# Shaping a minibinder against a response regulator receiver protein

Our target is a response regulator receiver protein from Terriglobia, possibly a single domain of a larger protein. Its site spans two helical stretches and the strand and loops between them, and it mixes exposed hydrophobic side chains with acidic ones.

Here is the target: MAYITLLGLENDLAEQLTDVLGAQQHHVRITDSVDDAVRQGADIVFSTGDAPNYRELIRELASRAGDLAVVVVSRFPENSRWLDALELGAADYCGAPFEPVMMRWLVDSVMRRPRAAAA

And here is our starting minibinder, 93 residues long: MEEEERHEEGGEGNERLEEALRRSREAFRARIEEKIEQAKEAIDELLEELGLDEEEAKYRKRELMLAAMFPLREFINYYFRLMRLVREILRRR

Predicted complex (target, then binder):
């Protein structure tokens, strides 16, 4: 079980992710506030990749909670956006539709990430 | 006259470094896109041999492509962390 925060997602994407992740027994919260996302101490933050300011959100999350795993969420996934997210320091990137098997693999892989200081 | 002092004088070494890093970044991203395309082609060939109906083949292709991206993610993270470290070290001279 992981503690997951959804940050800044459009309502339909947040609902889909809550349904899939909740069915996998993860604890899911929704917020529009970076302050809340940092204070909640989640294991993973799924942050929007579709808003104009999404890069600023990712940089702010990384600077304020260095070990926090951030997954960027896009309605229309593209390889270049995946590379952009990883370059910003996100742990991963995903897009709709959120298939249960794929979301399980993503969460498992993100939770297994070495810490910043890991060898 | 805009060519005069707007630009910092000690920035020439940094400009060469940033240009080299930019080229490395672009080359790396192009190589990753190439590997993604190669995986797509291999998966297409595999699925065609399996004889699935069209709807199931589309579903399986998406599934297999997502799984193929997993090992690349760790390598991409490593590359960008390395480039940030390289930039930090070389800017300090």
């Amino acid at each position: 079980m992981a503690y997951i925060t959804l940050l800044g997602l459009e309502n339909d994407l947040a609902e889909q992710l809550t349904d899939v992740l909740g069915a996998q027994q993860h604890h899911v919260r929704i917020t529009d506030s970076v302050d809340d996302a940092v204070r909640q101490g989640a294991d993973i933050v799924f942050s929007t990749g579709d808003a104009p300011n999404y890069r600023e959100l990712i940089r702010e999350l990384a600077s304020r909670a260095g070990d926090l795993a951030v997954v960027v969420v896009s309605r229309f996934p593209e390889n270049s956006r995946w590379l952009d997210a990883l370059e910003l320091g996100a742990a991963d990137y995903c897009g709709a539709p959120f298939e249960p098997v794929m979301m399980r693999w993503l969460v498992d892989s993100v939770m297994r990430r070495p810490r910043a200081a890991a060898a | 006259m805009e060519e005069e002092e707007r630009h910092e004088e000690g920035g020439e070494g940094n400009e060469r470094l940033e240009e080299a890093l930019r080229r490395s970044r672009e080359a790396f991203r192009a190589r990753i896109e190439e590997k993604i395309e190669q995986a797509k082609e291999a998966i297409d060939e595999l699925l065609e041999e399996l004889g699935l109906d069209e709807e199931e083949a589309k579903y399986r292709k998406r599934e297999l492509m997502l799984a193929a991206m997993f090992p690349l993610r760790e390598f991409i993270n490593y590359y960008f962390r390395l480039m940030r470290l390289v930039r930090e070290i070389l800017r300090r001279r």

At the outset, binder helix 1 lies against target N79, W82, L83 and E87, while helix 2 runs across target E99, M102, D92 and L86. Every structure and outcome we discuss is computed, with nothing measured at the bench. Mutations are always in the binder, and each design is compared with the parent sequence, meaning the best one so far.

## 1. I36M and I76A

We begin with I36M and I76A, and the predicted effect is negative. In the parent sequence, both isoleucines touch target W82, and binder I76 also reaches target L83 and L86. The new design has no reliable placement. Alanine may leave a hollow over this hydrophobic patch, though methionine could share the blame.

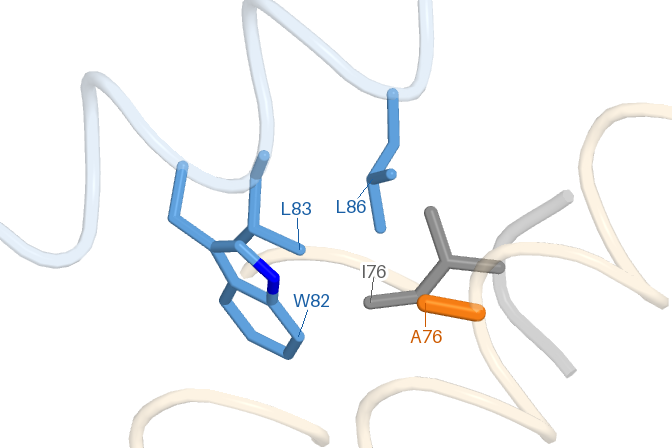
I76A beside target W82, L83 and L86, with the old side chain gray, the new one orange and target residues blue. Only one of the repeated predictions is pictured each time, with dashes for its possible hydrogen bonds; a bond that most other predictions lack is treated as absent in the text.

## 2. R25Q, R73P and F80L

Together, R25Q, R73P and F80L are predicted to be severely damaging. Binder R25 and R73 originally form salt bridges with target E87 and D92, respectively, and binder F80 covers target L86 and E87. Now no convincing complex emerges. Lost charge pairing and a proline within helix 2 are plausible causes.

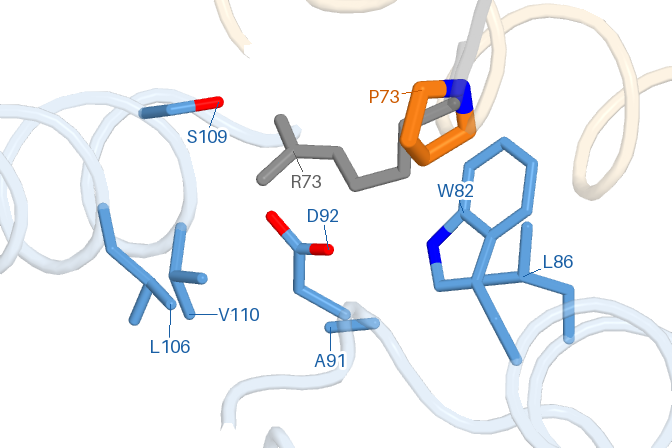
R73P among target residues including L86, A91, D92 and S109.

## 3. Y59R

Y59R alone is inferior by the score. The tyrosine only grazes target E99, and arginine might seem a natural partner for that acid, yet the binder's placement becomes uncertain. The contacts do not explain why.

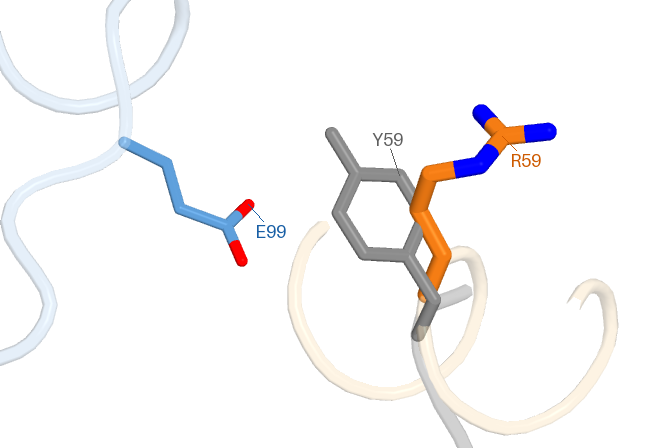
Y59R near target E99, with the variant laid onto the parent's pose.

## 4. M69R

For M69R, the predicted effect is strongly positive. Methionine rests against target W82; arginine keeps that contact and adds a hydrogen bond to target N79. Its long stem and polar tip probably suit a spot where an aromatic ring adjoins an amide. This becomes our parent sequence.

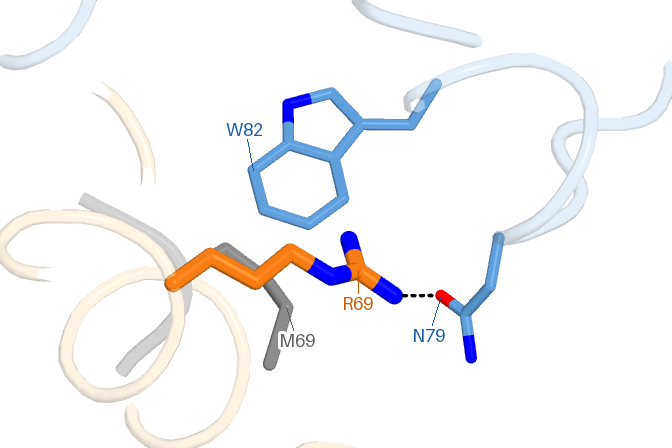
M69R beside target N79 and W82.

## 5. E63P, A67L and R73K

E63P, A67L and R73K are predicted to be tolerated, with no net gain. Position 63 shifts from target W105 to M102, and the new leucine finds no steady partner. Lysine preserves the links to target D92 and S109, while some packing elsewhere on target M102 and S109 disappears. We keep the parent sequence.

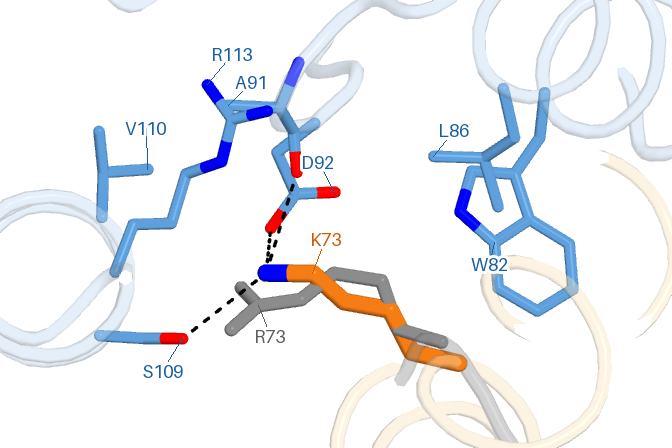
R73K with target residues including A91, D92 and S109.

## 6. I36L and R73K

Pairing I36L with R73K is superior by the score. Leucine touches target N79 and W82 as isoleucine does, and lysine retains the salt bridge to target D92 and the hydrogen bond to S109. Elsewhere, binder F70 moves from target S109 to W105, and binder E33 gains target S80. Subtle repacking may explain the gain, but neither mutation can take sole credit. Both carry forward.

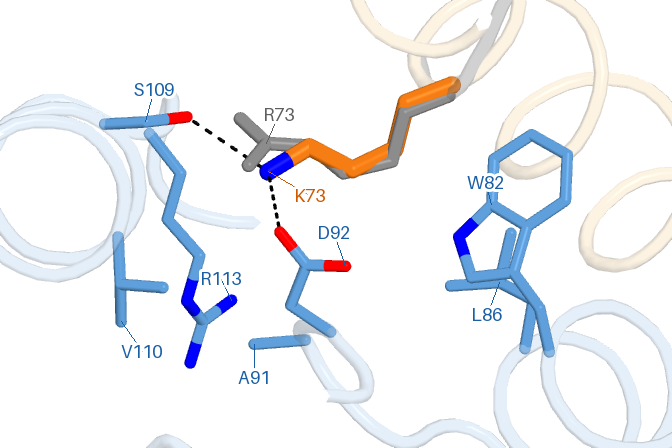
R73K with target residues including L86, D92 and S109.

## 7. I32V, R69S and R84E

With I32V, R69S and R84E, the predicted effect is strongly negative. In the parent sequence, these positions meet target L83, W82 and the backbone of E87, respectively; afterwards, the binder cannot be placed with confidence. Shorter side chains probably weaken the packing, and glutamate may be repelled by target E87.

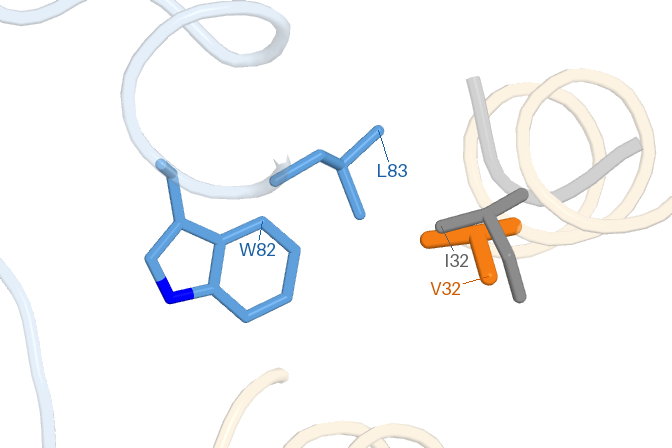
I32V beside target W82 and L83.

## 8. E33N and F80R

The design with E33N and F80R is far inferior by the score. Position 33 gives up its packing against target S80 and L83 and only brushes the surface. Position 80 leaves target L86 and lies against E87 and G89. Arginine's charge apparently fails to compensate for the lost packing.

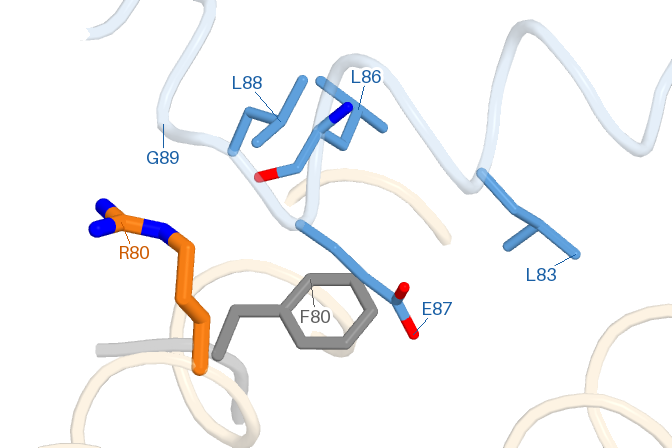
F80R with target residues including L86, E87 and G89.

## 9. N77L and F80E

N77L and F80E are predicted to be highly damaging. Leucine makes fuller contact with target L86 than asparagine does, but position 80 loses that residue and brings a negative charge close to target E87. Binder R25 also loses its salt bridge there, so repulsion is a likely contributor.

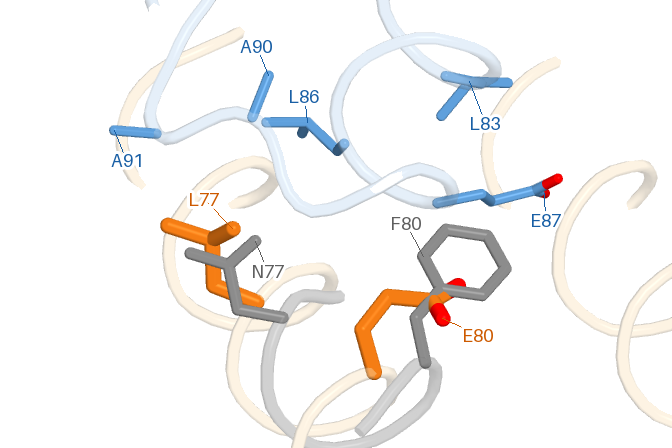
F80E and N77L near target L86, E87 and A90.

## 10. Y59R, L66Y and A67L

Y59R, L66Y and A67L are predicted to be advantageous. Tyrosine at 66 keeps leucine's contacts with target M102 and W105, reaches L106 and hydrogen bonds to D92. Leucine at 67 settles against target W105, which alanine hardly reaches. Position 59 keeps target E99 but loses M102. Better coverage around target W105 is a reasonable explanation, although the contributions are not separated. All three enter the parent sequence, including the Y59R that fares poorly alone in design 3.

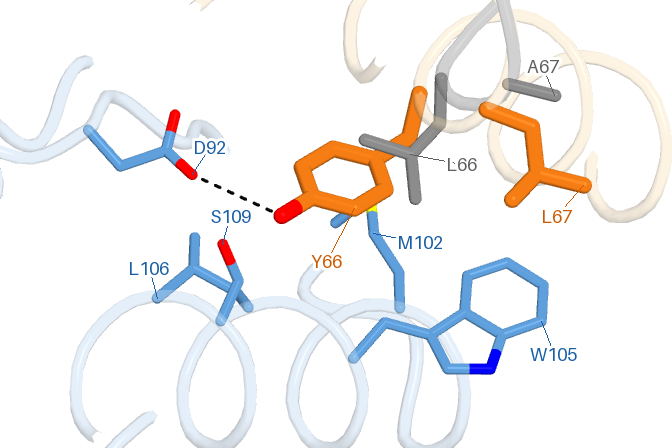
L66Y and A67L with target D92, M102, W105, L106 and S109.

## 11. L17V, R29Y and E63P

The predicted effect of L17V, R29Y and E63P is negative. Position 17 has no steady target contact. Tyrosine at 29 trades salt bridges with target D84 and E87 for a hydrogen bond to D84. Proline removes a like charge near target E99 and still touches W105, but it may strain helix 2.

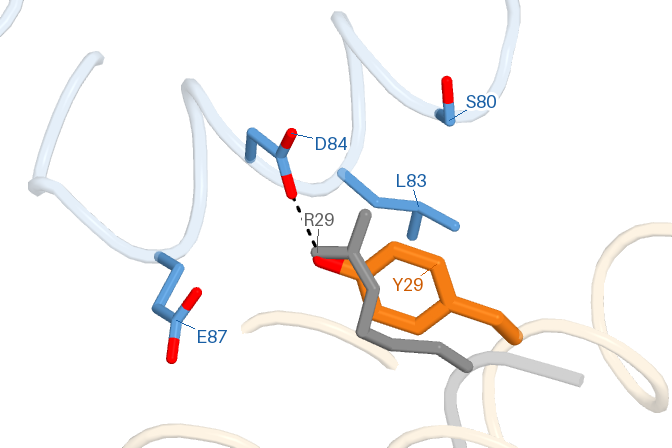
R29Y beside target S80, L83, D84 and E87.

## 12. R29Y and R87K

R29Y with R87K is about level by the score. Binder position 87 stays clear of the target. Tyrosine again gives up the salt bridges, but binder R25 picks up target D84 and binder F80 gains target L83, which may compensate. The parent sequence stands.

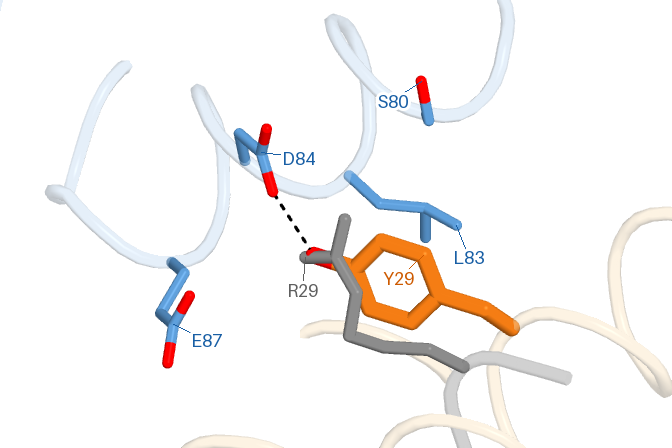
R29Y with target S80, L83, D84 and E87 around it.

## 13. R29Y, E63P and R87K

Combining R29Y, E63P and R87K is predicted to be severely damaging. Tyrosine contacts target L83 and D84, proline stays on target W105, and binder K73 loses its hydrogen bond to the backbone of target A91. Only E63P separates this from design 12, so proline carries the cost here. Since design 5 tolerates it, any helix strain seems to depend on the surrounding sequence.

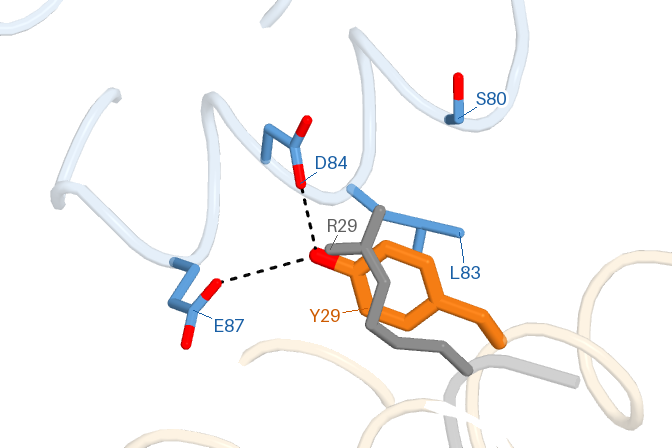
R29Y near target S80, L83, D84 and E87.

## 14. S24E and R29Y

For S24E and R29Y, the predicted effect is roughly neutral. Position 24 has no lasting target contact before or after. Tyrosine hydrogen bonds to the side chain and backbone of target D84, and binder R25 again pairs with that acid, perhaps offsetting the lost salt bridges. Neither mutation is kept.

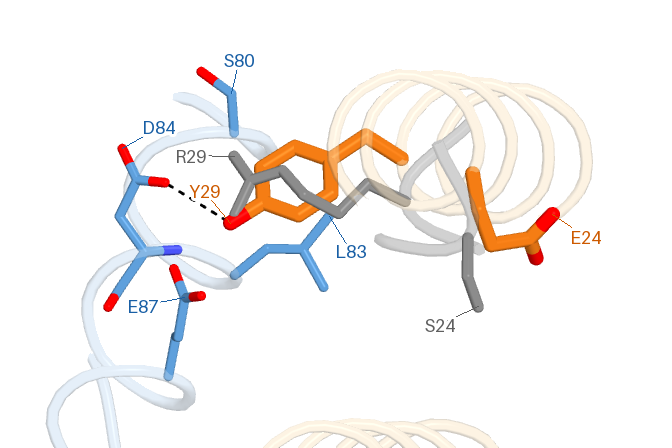
R29Y and S24E with target S80, L83, D84 and E87.

## 15. L36F, L67M and R84Q

L36F, L67M and R84Q give a design that is far inferior by the score. Phenylalanine still meets target N79 and W82, and methionine still meets target W105. Glutamine loses the hydrogen bond to the backbone of target E87, while binder R59 and R62 lose packing on target E99 and P97, respectively. These changes do not clearly explain so large a drop.

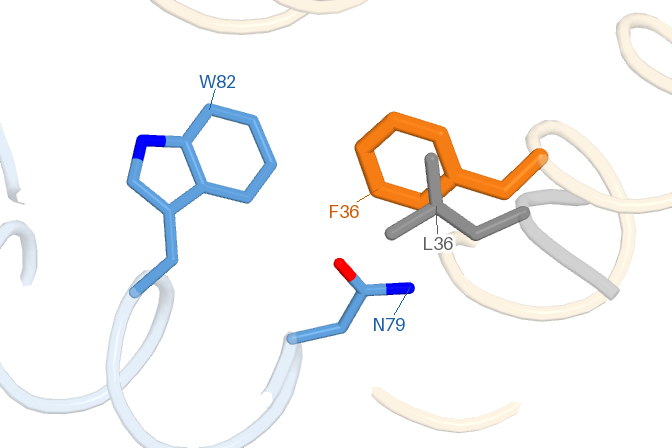
L36F beside target N79 and W82.

## 16. L36Y, Y66M and L67E

L36Y, Y66M and L67E have a strongly negative predicted effect. Position 36 loses target W82, and position 66 loses both target L106 and the hydrogen bond to D92. Glutamate puts a charge against target W105 in place of a hydrophobic partner. A new salt bridge from binder R69 to target D92 does not rescue the design.

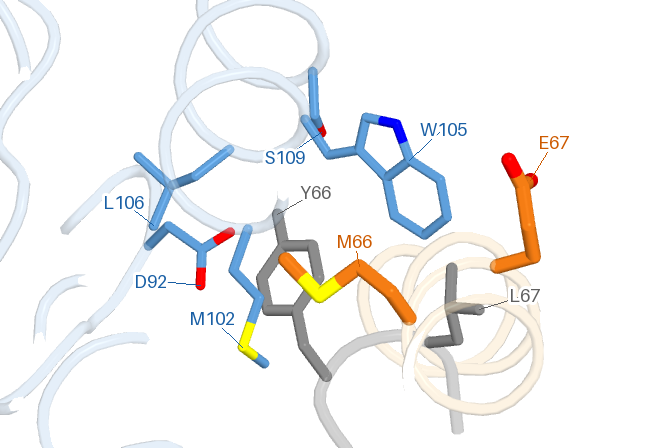
Y66M and L67E with target D92, M102, W105, L106 and S109.

## 17. F80L

On its own, F80L is predicted to be tolerated. Leucine covers target L86 and E87 as phenylalanine does, suggesting that an aromatic ring is unnecessary here. Binder R84 loses its hydrogen bond to the target backbone, while binder R69 gains a salt bridge to target D92. With no net gain, we keep phenylalanine.

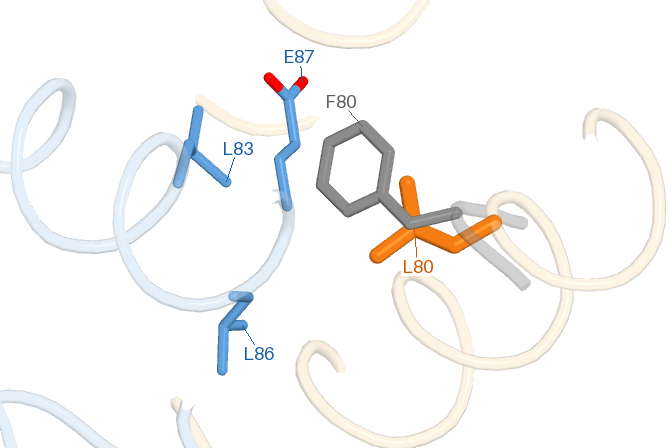
F80L beside target L83, L86 and E87.

## 18. L67K and F80K

The pair L67K and F80K is inferior by the score. Lysine at 67 still lies against target W105, but lysine at 80 replaces the packing on target L86 and E87 with a hydrogen bond to the L86 backbone. Binder K73 and R84 lose hydrogen bonds too. Charge probably suits one or both mutated positions poorly.

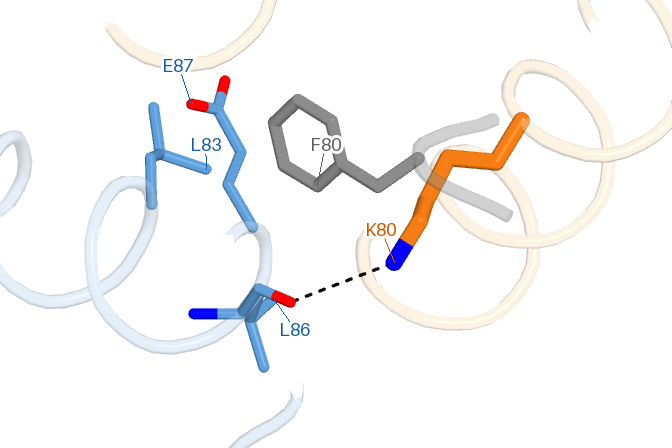
F80K beside target L83, L86 and E87.

## What this target wants from a binder

Our best sequence is design 10, carrying I36L, Y59R, L66Y, A67L, M69R and R73K. It is far superior to the start by the score, and its interface is predicted with confidence.

Here it is: MEEEERHEEGGEGNERLEEALRRSREAFRARIEEKLEQAKEAIDELLEELGLDEEEAKRRKRELMYLARFPLKEFINYYFRLMRLVREILRRR

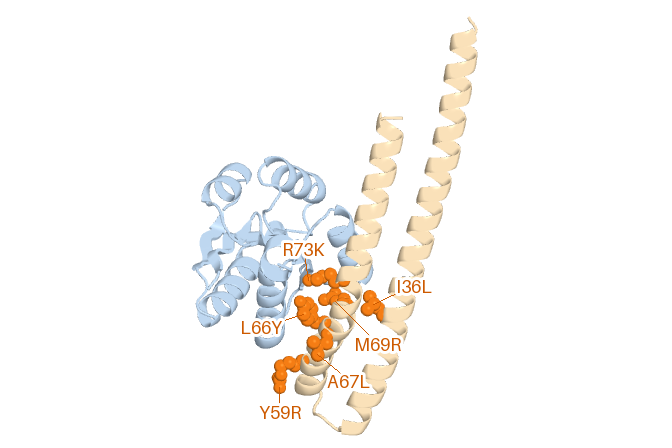
The final complex, with the target pale blue, the binder pale orange and side chains that differ from the start as orange spheres.

The predictions favor hydrophobic cover over target W82, L83 and L86, supplied by binder I32, L36, I76 and either phenylalanine or leucine at 80. Around target M102, W105 and L106, they favor binder Y66 and L67, with the tyrosine hydroxyl reaching target D92, although that evidence comes from combined mutations.

They also favor long, positively charged side chains beside those patches. Arginine at 69, against target W82, is the clearest single gain, and lysine or arginine at 73 pairs with target D92. Binder R25, R29 and R62 meet the target's acidic rim, though tyrosine can stand in at 29.

As for what to avoid, the predictions go against designs with charged residues at 67 or 80, large aromatics at 36, or shorter side chains at 32, 69 or 76, each tested only alongside other mutations. Proline in helix 2 is risky too. And a nearby acid alone is no reason to add a positive charge: the favored designs pair charges while keeping the target's hydrophobic surface covered.